# Changing a minibinder against a PTS IIB subunit

The target is the lactose/cellobiose-specific IIB subunit of the PTS system from Olsenella profusa.

Target sequence: MRKVYLFCSAGMSTSMLAQRMQAVADEHEIPVRVDAFSVKQVDDICASDHPDVMLIGPQARFMYDSIHERHPDIPCAVIDQDDYGSLNGDRVLRQAIYLLKHEKQEGRA

Starting binder: SLDEFFAQMEDALEVYIKRAGSEGLKRAKEELKDLKKRRASKEELRELVEKVVRVVRKDVPNISERELRLMREYFMPFLQ

Folding the sequences together gives this model.
Amino acid sequence: MRKVYLFCSAGMSTSMLAQRMQAVADEHEIPVRVDAFSVKQVDDICASDHPDVMLIGPQARFMYDSIHERHPDIPCAVIDQDDYGSLNGDRVLRQAIYLLKHEKQEGRA
Amino acid sequence: SLDEFFAQMEDALEVYIKRAGSEGLKRAKEELKDLKKRRASKEELRELVEKVVRVVRKDVPNISERELRLMREYFMPFLQ
């Protein structure tokens, strides 16, 4: 079971997006667990749970560079603002799966 | 909305305070709370955004100019 973690600032929409992504994953029998956290927790969560991919909410996009620099071994991307605003779980899950596949290829190459 | 501005700015300051422990950042967070309580003008809030950018640049290790520019671009629209 691969861990797909979303990190955003204080907004509640990130939990709804995570729920929509999980529903898409379950429908297609994709073995991922999607959870949402506050961006304040990113370093603690990375140290304790070791997510397989991080998706940064658009409200926290300005912190992407420093988050990825501190956790360079974890694939990381920013959620598109339109996908976040529409709660497009399908497109965001596809982004996460792309990152998972790219990380595995790079990690084994 | 200004409620979103205050919530998002407080979260950002807490992230940077956790990373740096800067007294300047802690003072900026207290100033944010005061400005919210006083229902300060948008001009005062814009001044706070510029102050936060300057303090983050000075005090947070390994901060990039791109991150600082994106921070301004994120917060200033709330105050137009």
């Amino acid at each position: 079971m691969r861990k797909v973690y979303l990190f955003c600032s204080a907004g509640m929409s990130t939990s709804m997006l995570a729920q929509r992504m999980q529903a898409v994953a379950d429908e297609h029998e994709i073995p991922v667990r999607v959870d949402a956290f506050s961006v304040k927790q990113v370093d603690d969560i990375c140290a304790s749970d070791h997510p397989d991919v991080m998706l940064i909410g658009p409200q926290a996009r300005f912190m992407y560079d420093s988050i990825h620099e501190r956790h360079p071994d974890i694939p990381c991307a920013v959620i598109d603002q339109d996908d976040y605003g529409s709660l497009n779980g399908d497109r965001v899950l596809r982004q996460a799966i792309y990152l998972l596949k790219h990380e595995k290829q790079e990690g084994r190459a | 909305s200004l409620d979103e501005f205050f919530a998002q700015m407080e979260d950002a300051l807490e992230v940077y305070i956790k990373r740096a422990g800067s007294e300047g950042l802690k003072r900026a967070k207290e100033e944010l709370k005061d400005l919210k309580k006083r229902r300060a003008s948008k001009e005062e809030l814009r001044e706070l955004v510029e102050k936060v950018v300057r303090v983050v640049r000075k005090d947070v290790p390994n901060i990039s100019e791109r991150e600082l520019r994106l921070m301004r671009e994120y917060f200033m629209p709330f105050l137009q």

All structures and effects on binding described here are computed, and none has been tested by experiment.

1. The starting binder, our first baseline, receives Glu14Ala and Lys18Leu in helix 1 and Arg66Lys in helix 4. The original residues form salt bridges with the target's Lys40, Asp44 and Asp65, respectively. This variant is a poorer predicted binder and is dropped. Lys66 keeps the bridge to Asp65, while Ala14 and Leu18 merely rest against Lys40. Losing two charge pairs is a plausible cause, though no change is isolated.

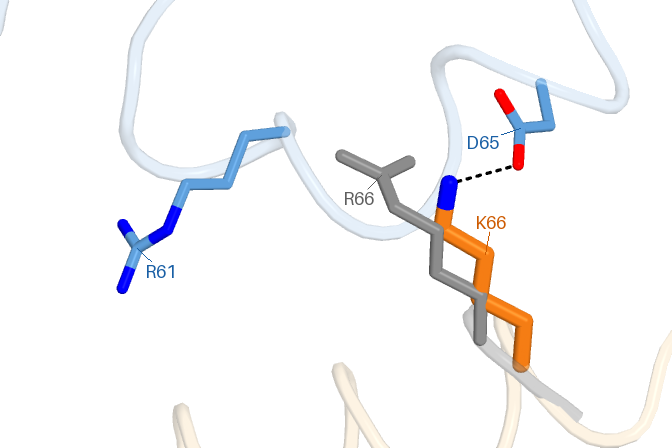
Arg66Lys is shown near target Arg61 and Asp65, with the old side chain gray, the new one orange and target residues blue. Dashes in these pictures mark polar contacts in a single prediction; some don't hold up in repeat predictions, and the text doesn't count them.

2. Ala12Leu enlarges a helix 1 residue that touches the target's Phe62. The change is predicted to destabilize the complex severely and is not kept. The binder can no longer be placed reliably on the target, perhaps because the space beside the phenyl ring fits a methyl group and little more.

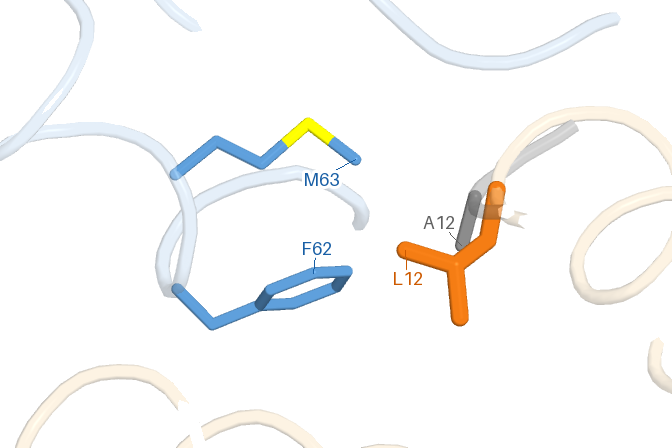
Ala12Leu is shown beside target Phe62 and Met63.

3. Ala12Val, Tyr16Ala and Lys18His all fall in helix 1, where Ala12 and Tyr16 contact the target's Phe62 and Lys18 pairs with its Asp44. The variant is predicted to bind far more weakly, so the baseline stands. No dependable binding arrangement emerges. Crowding at position 12, the missing aromatic ring and the loss of a full positive charge could each contribute.

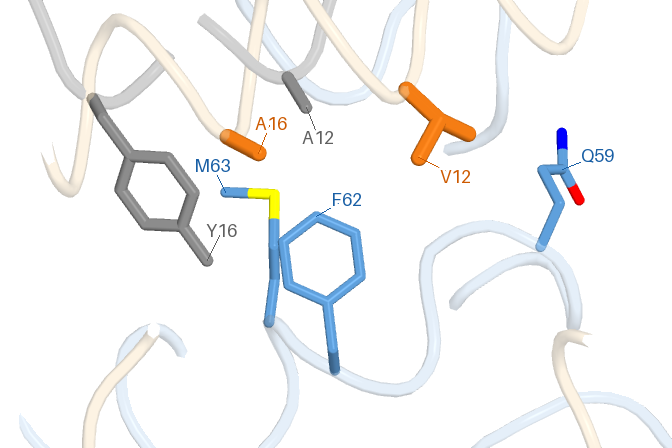
Ala12Val and Tyr16Ala are shown with target Gln59, Phe62 and Met63.

4. Tyr74His alters a helix 4 residue lying against the target's Gln59 and Phe62. It is predicted to improve binding greatly and becomes the baseline. His74 keeps both contacts and adds a hydrogen bond to the backbone of Gln59, while the binder's Asp11 gains one to target Ser9. The shorter ring probably brings a polar nitrogen within reach of the target loop without giving up aromatic contact.

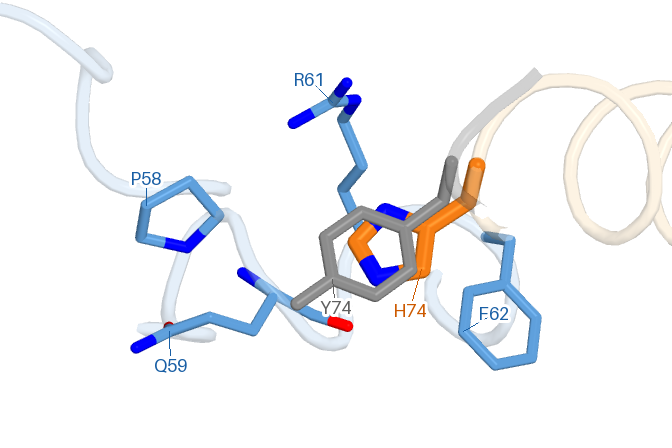
Tyr74His is shown among target Pro58, Gln59, Arg61 and Phe62.

5. Tyr16Glu, Arg66Lys and Met71Val come next. In the baseline, Tyr16 touches the target's Met63, Arg66 pairs with its Asp65, and Met71, in helix 4, touches its Phe62. The combination is a much poorer predicted binder and is set aside. Its position on the target is uncertain. A charge beside Met63 and a shorter side chain beside Phe62 may both erode nonpolar contact, but the three effects cannot be separated.

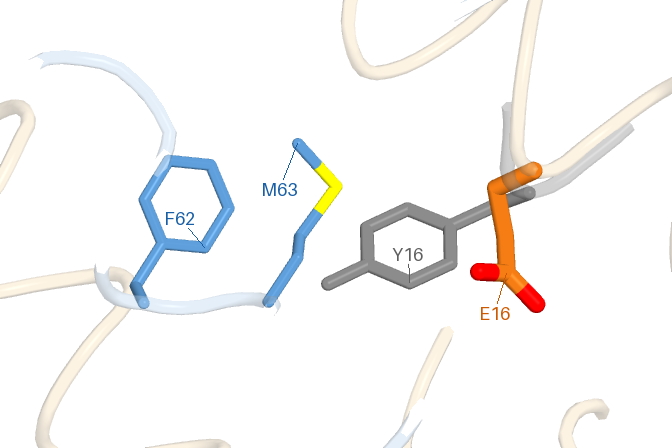
Tyr16Glu is shown near target Phe62 and Met63, with the variant laid onto the earlier design's pose.

6. Arg19Trp replaces a helix 1 arginine that hydrogen bonds to the target's Ser66 and lies against its Arg70, which is also positive. The change is predicted to stabilize the complex and joins His74 in the baseline. Trp19 hydrogen bonds to target Asp43 and rests against Ser66, Ile67 and Arg70. The binder also gains hydrogen bonds from Ser64 to target Asp65 and from Glu67 to the backbone of target Ser66. The indole likely helps by removing charge repulsion while offering a broad surface and a hydrogen bond donor.

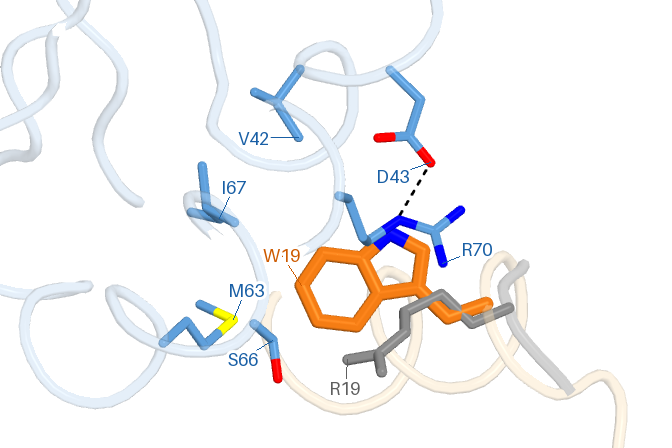
Arg19Trp is shown with target Asp43, Ser66, Ile67 and Arg70.

7. This variant combines Glu14Asp, Arg66Met and Glu67Asp. Glu14 and Arg66 pair with the target's Lys40 and Asp65, while Glu67, in helix 4, touches its Phe62 and Met63 and hydrogen bonds to its Ser66. Together the changes are predicted to impair binding severely, and they are discarded. The complex cannot be modeled with confidence. Methionine cannot form a salt bridge, and the shorter aspartates might miss their partners, but this variant alone cannot tell us which matters.

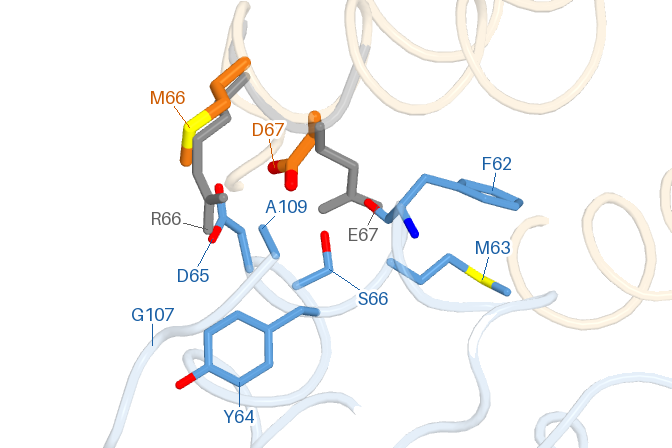
Glu67Asp and Arg66Met are overlaid on the earlier design's pose near target Phe62, Met63, Asp65 and Ser66.

8. Glu14Trp puts a large, neutral ring in place of the glutamate that touches and pairs with the target's Lys40. Binding is predicted to be much weaker, and Glu14 stays. Trp14 still touches Lys40, but the salt bridge is gone, which suggests that charge matters here. Variant 1 lost the same bridge at less cost, so the contacts do not fully explain the size of the drop.

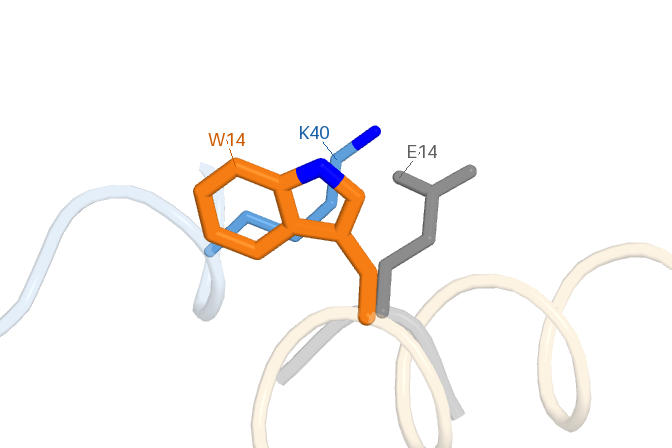
Glu14Trp is shown beside target Lys40.

9. Arg66Met now appears alone, replacing the arginine that lies against the target's Asp65 and forms a salt bridge with it. It is predicted to destabilize the complex greatly and is left behind. The binder finds no well-defined position. Methionine is long and flexible but uncharged, so the lost ion pair is the likely cause. This change could by itself account for variant 7.

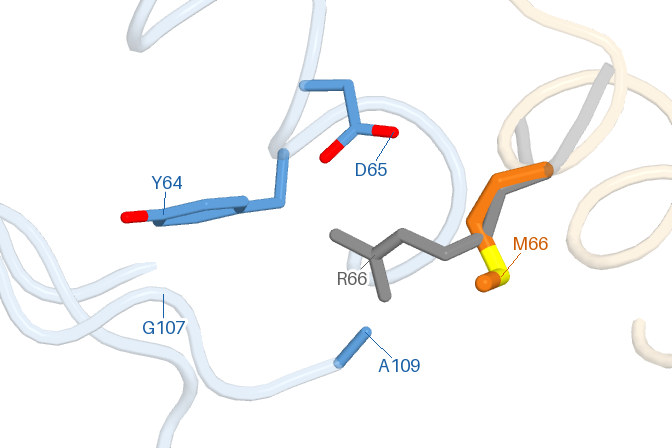
Arg66Met is overlaid on the earlier design's pose near target Tyr64 and Asp65.

10. Arg66Glu reverses the charge of that same partner of target Asp65. The result is a far poorer predicted binder, and the baseline keeps Arg66. Again the placement is unreliable. Glutamate would both remove the bridge and set one carboxylate against another, which supports a need for positive charge here.

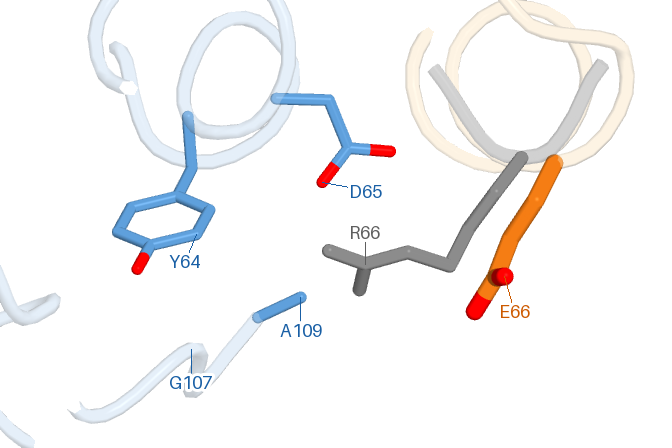
Arg66Glu is overlaid on the earlier design's pose near target Tyr64 and Asp65.

11. Ser64Ile, Glu67Tyr and Phe75Tyr each enlarge a side chain. Ser64, in a binder loop, hydrogen bonds to target Asp65, Glu67 contacts target Phe62, Met63 and Ser66, and Phe75, in helix 4, touches Phe62. The variant is predicted to bind far more weakly and is not carried forward. No trustworthy model of the complex results. Isoleucine lacks the serine's hydroxyl, and either tyrosine might crowd Phe62, though each change's share is unknown.

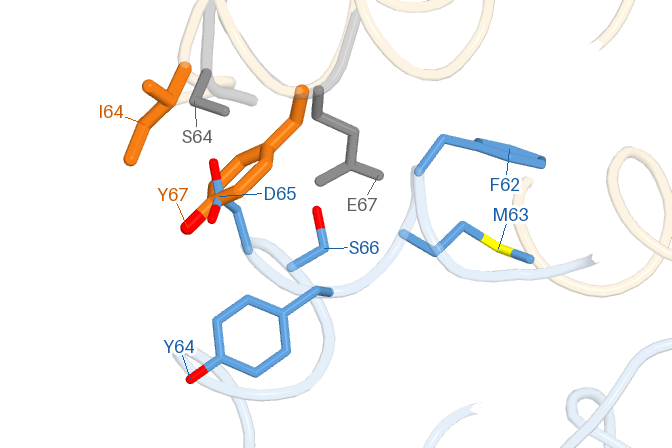
Glu67Tyr and Ser64Ile are overlaid on the earlier design's pose near target Phe62, Met63, Asp65 and Ser66.

12. Ala12Gln brings a longer, polar side chain to the alanine's contact with target Phe62. It is predicted to impair binding greatly, so Ala12 remains. As with leucine, the binding arrangement becomes uncertain. Since polar and nonpolar replacements fare alike, size is probably the problem.

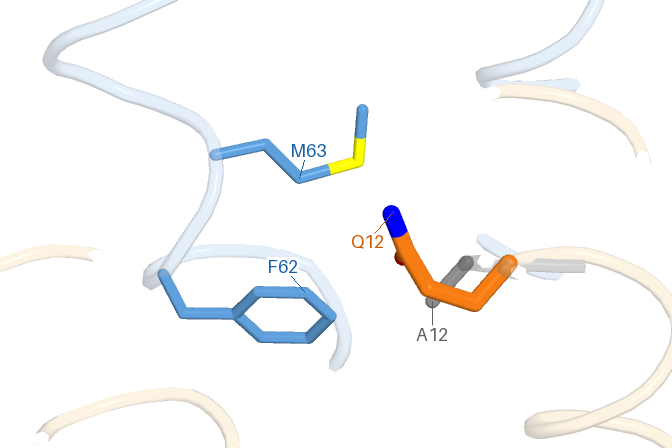
Ala12Gln is shown beside target Phe62 and Met63.

13. Glu67Asn shortens and neutralizes the residue that touches the target's Phe62 and Met63 and hydrogen bonds to both the side chain and backbone of its Ser66. This variant is a much poorer predicted binder and is dropped. Asn67 trades all those contacts for a hydrogen bond to the backbone of Phe62. Glutamate's length and carboxylate apparently let it lie along the nonpolar patch and still reach Ser66.

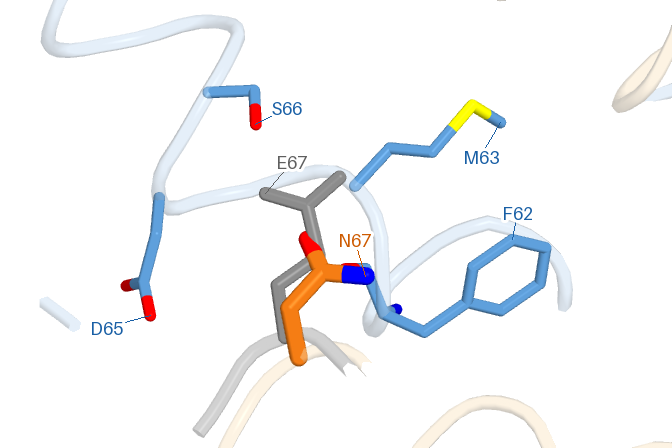
Glu67Asn is shown with target Phe62, Met63, Asp65 and Ser66.

14. Glu4Met in helix 1, and Gly24Ala and Lys37Arg in helix 2, alter residues with no steady target contact. The variant is predicted to bind more tightly, and all three changes enter the baseline. Met4 only grazes the target's Ala10, and the other two still make no lasting contact, so the interface does little to explain the gain. Alanine favors helices more than glycine does and might steady the fold, but no single change can be credited.

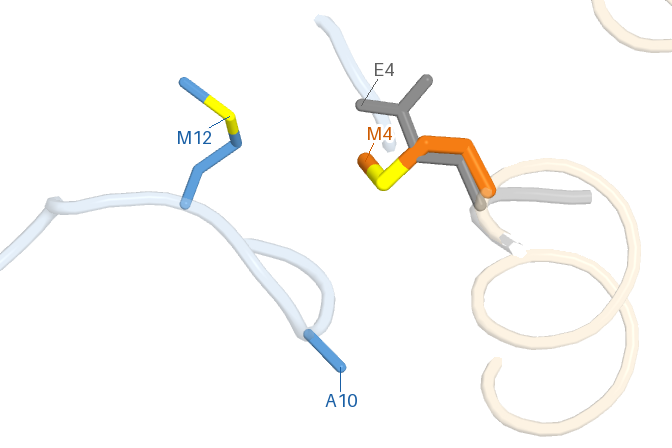
Glu4Met is shown near target Ala10 and Met12.

15. Trp19Arg restores the starting residue in place of the tryptophan that hydrogen bonds to target Asp43 and touches Ser66, Ile67 and Arg70. The reversal is predicted to destabilize the complex, so Trp19 stays. Arg19 recovers its hydrogen bond to Ser66, but loses Asp43 and Ile67 and again sits against the positive Arg70. This supports the explanation offered for variant 6.

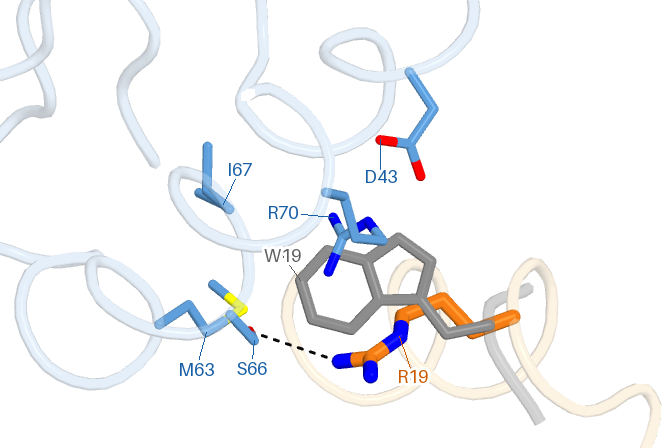
Trp19Arg is shown with target Asp43, Ser66, Ile67 and Arg70.

16. Glu14Asp, on its own, shortens the acidic partner of target Lys40 by one carbon. Predicted binding is essentially unchanged, and the baseline keeps Glu14. Asp14 preserves both the contact and the salt bridge, probably because the flexible lysine can meet either acid. This change is therefore unlikely to have driven the result of variant 7.

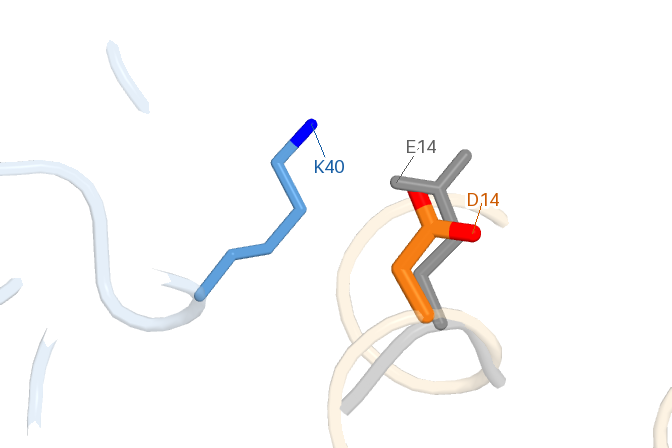
Glu14Asp is shown beside target Lys40.

The best design overall is variant 14, which carries Glu4Met, Arg19Trp, Gly24Ala, Lys37Arg and Tyr74His. Its interface is modeled with confidence, and it is predicted to bind far more tightly than the starting binder.

Final binder: SLDMFFAQMEDALEVYIKWAGSEALKRAKEELKDLKRRRASKEELRELVEKVVRVVRKDVPNISERELRLMREHFMPFLQ

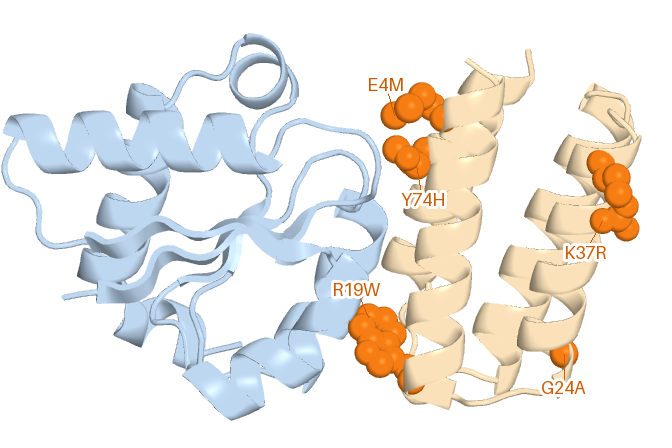
The whole final complex is shown with the target pale blue, the binder pale orange and the side chains that differ from the start as orange spheres.

Against this target, the predictions favor a binder that surrounds the target's Phe62 and Met63 with close-fitting side chains. Binder Tyr16, Leu70, Met71 and Phe75 line this patch, though none is changed on its own, and position 12 does best as a small alanine. Histidine is favored at 74, where it touches Phe62 and hydrogen bonds to the backbone of target Gln59, as is glutamate at 67, which reaches across to target Ser66.

Around that core, the predictions favor arginine at binder position 66 for target Asp65, either acidic residue at 14 for target Lys40, and tryptophan at 19 between target Asp43 and Arg70. They argue against added bulk at 12, loss or reversal of charge at 66, a large neutral ring at 14, a short amide at 67, and a positive side chain at 19 facing the target's Arg70.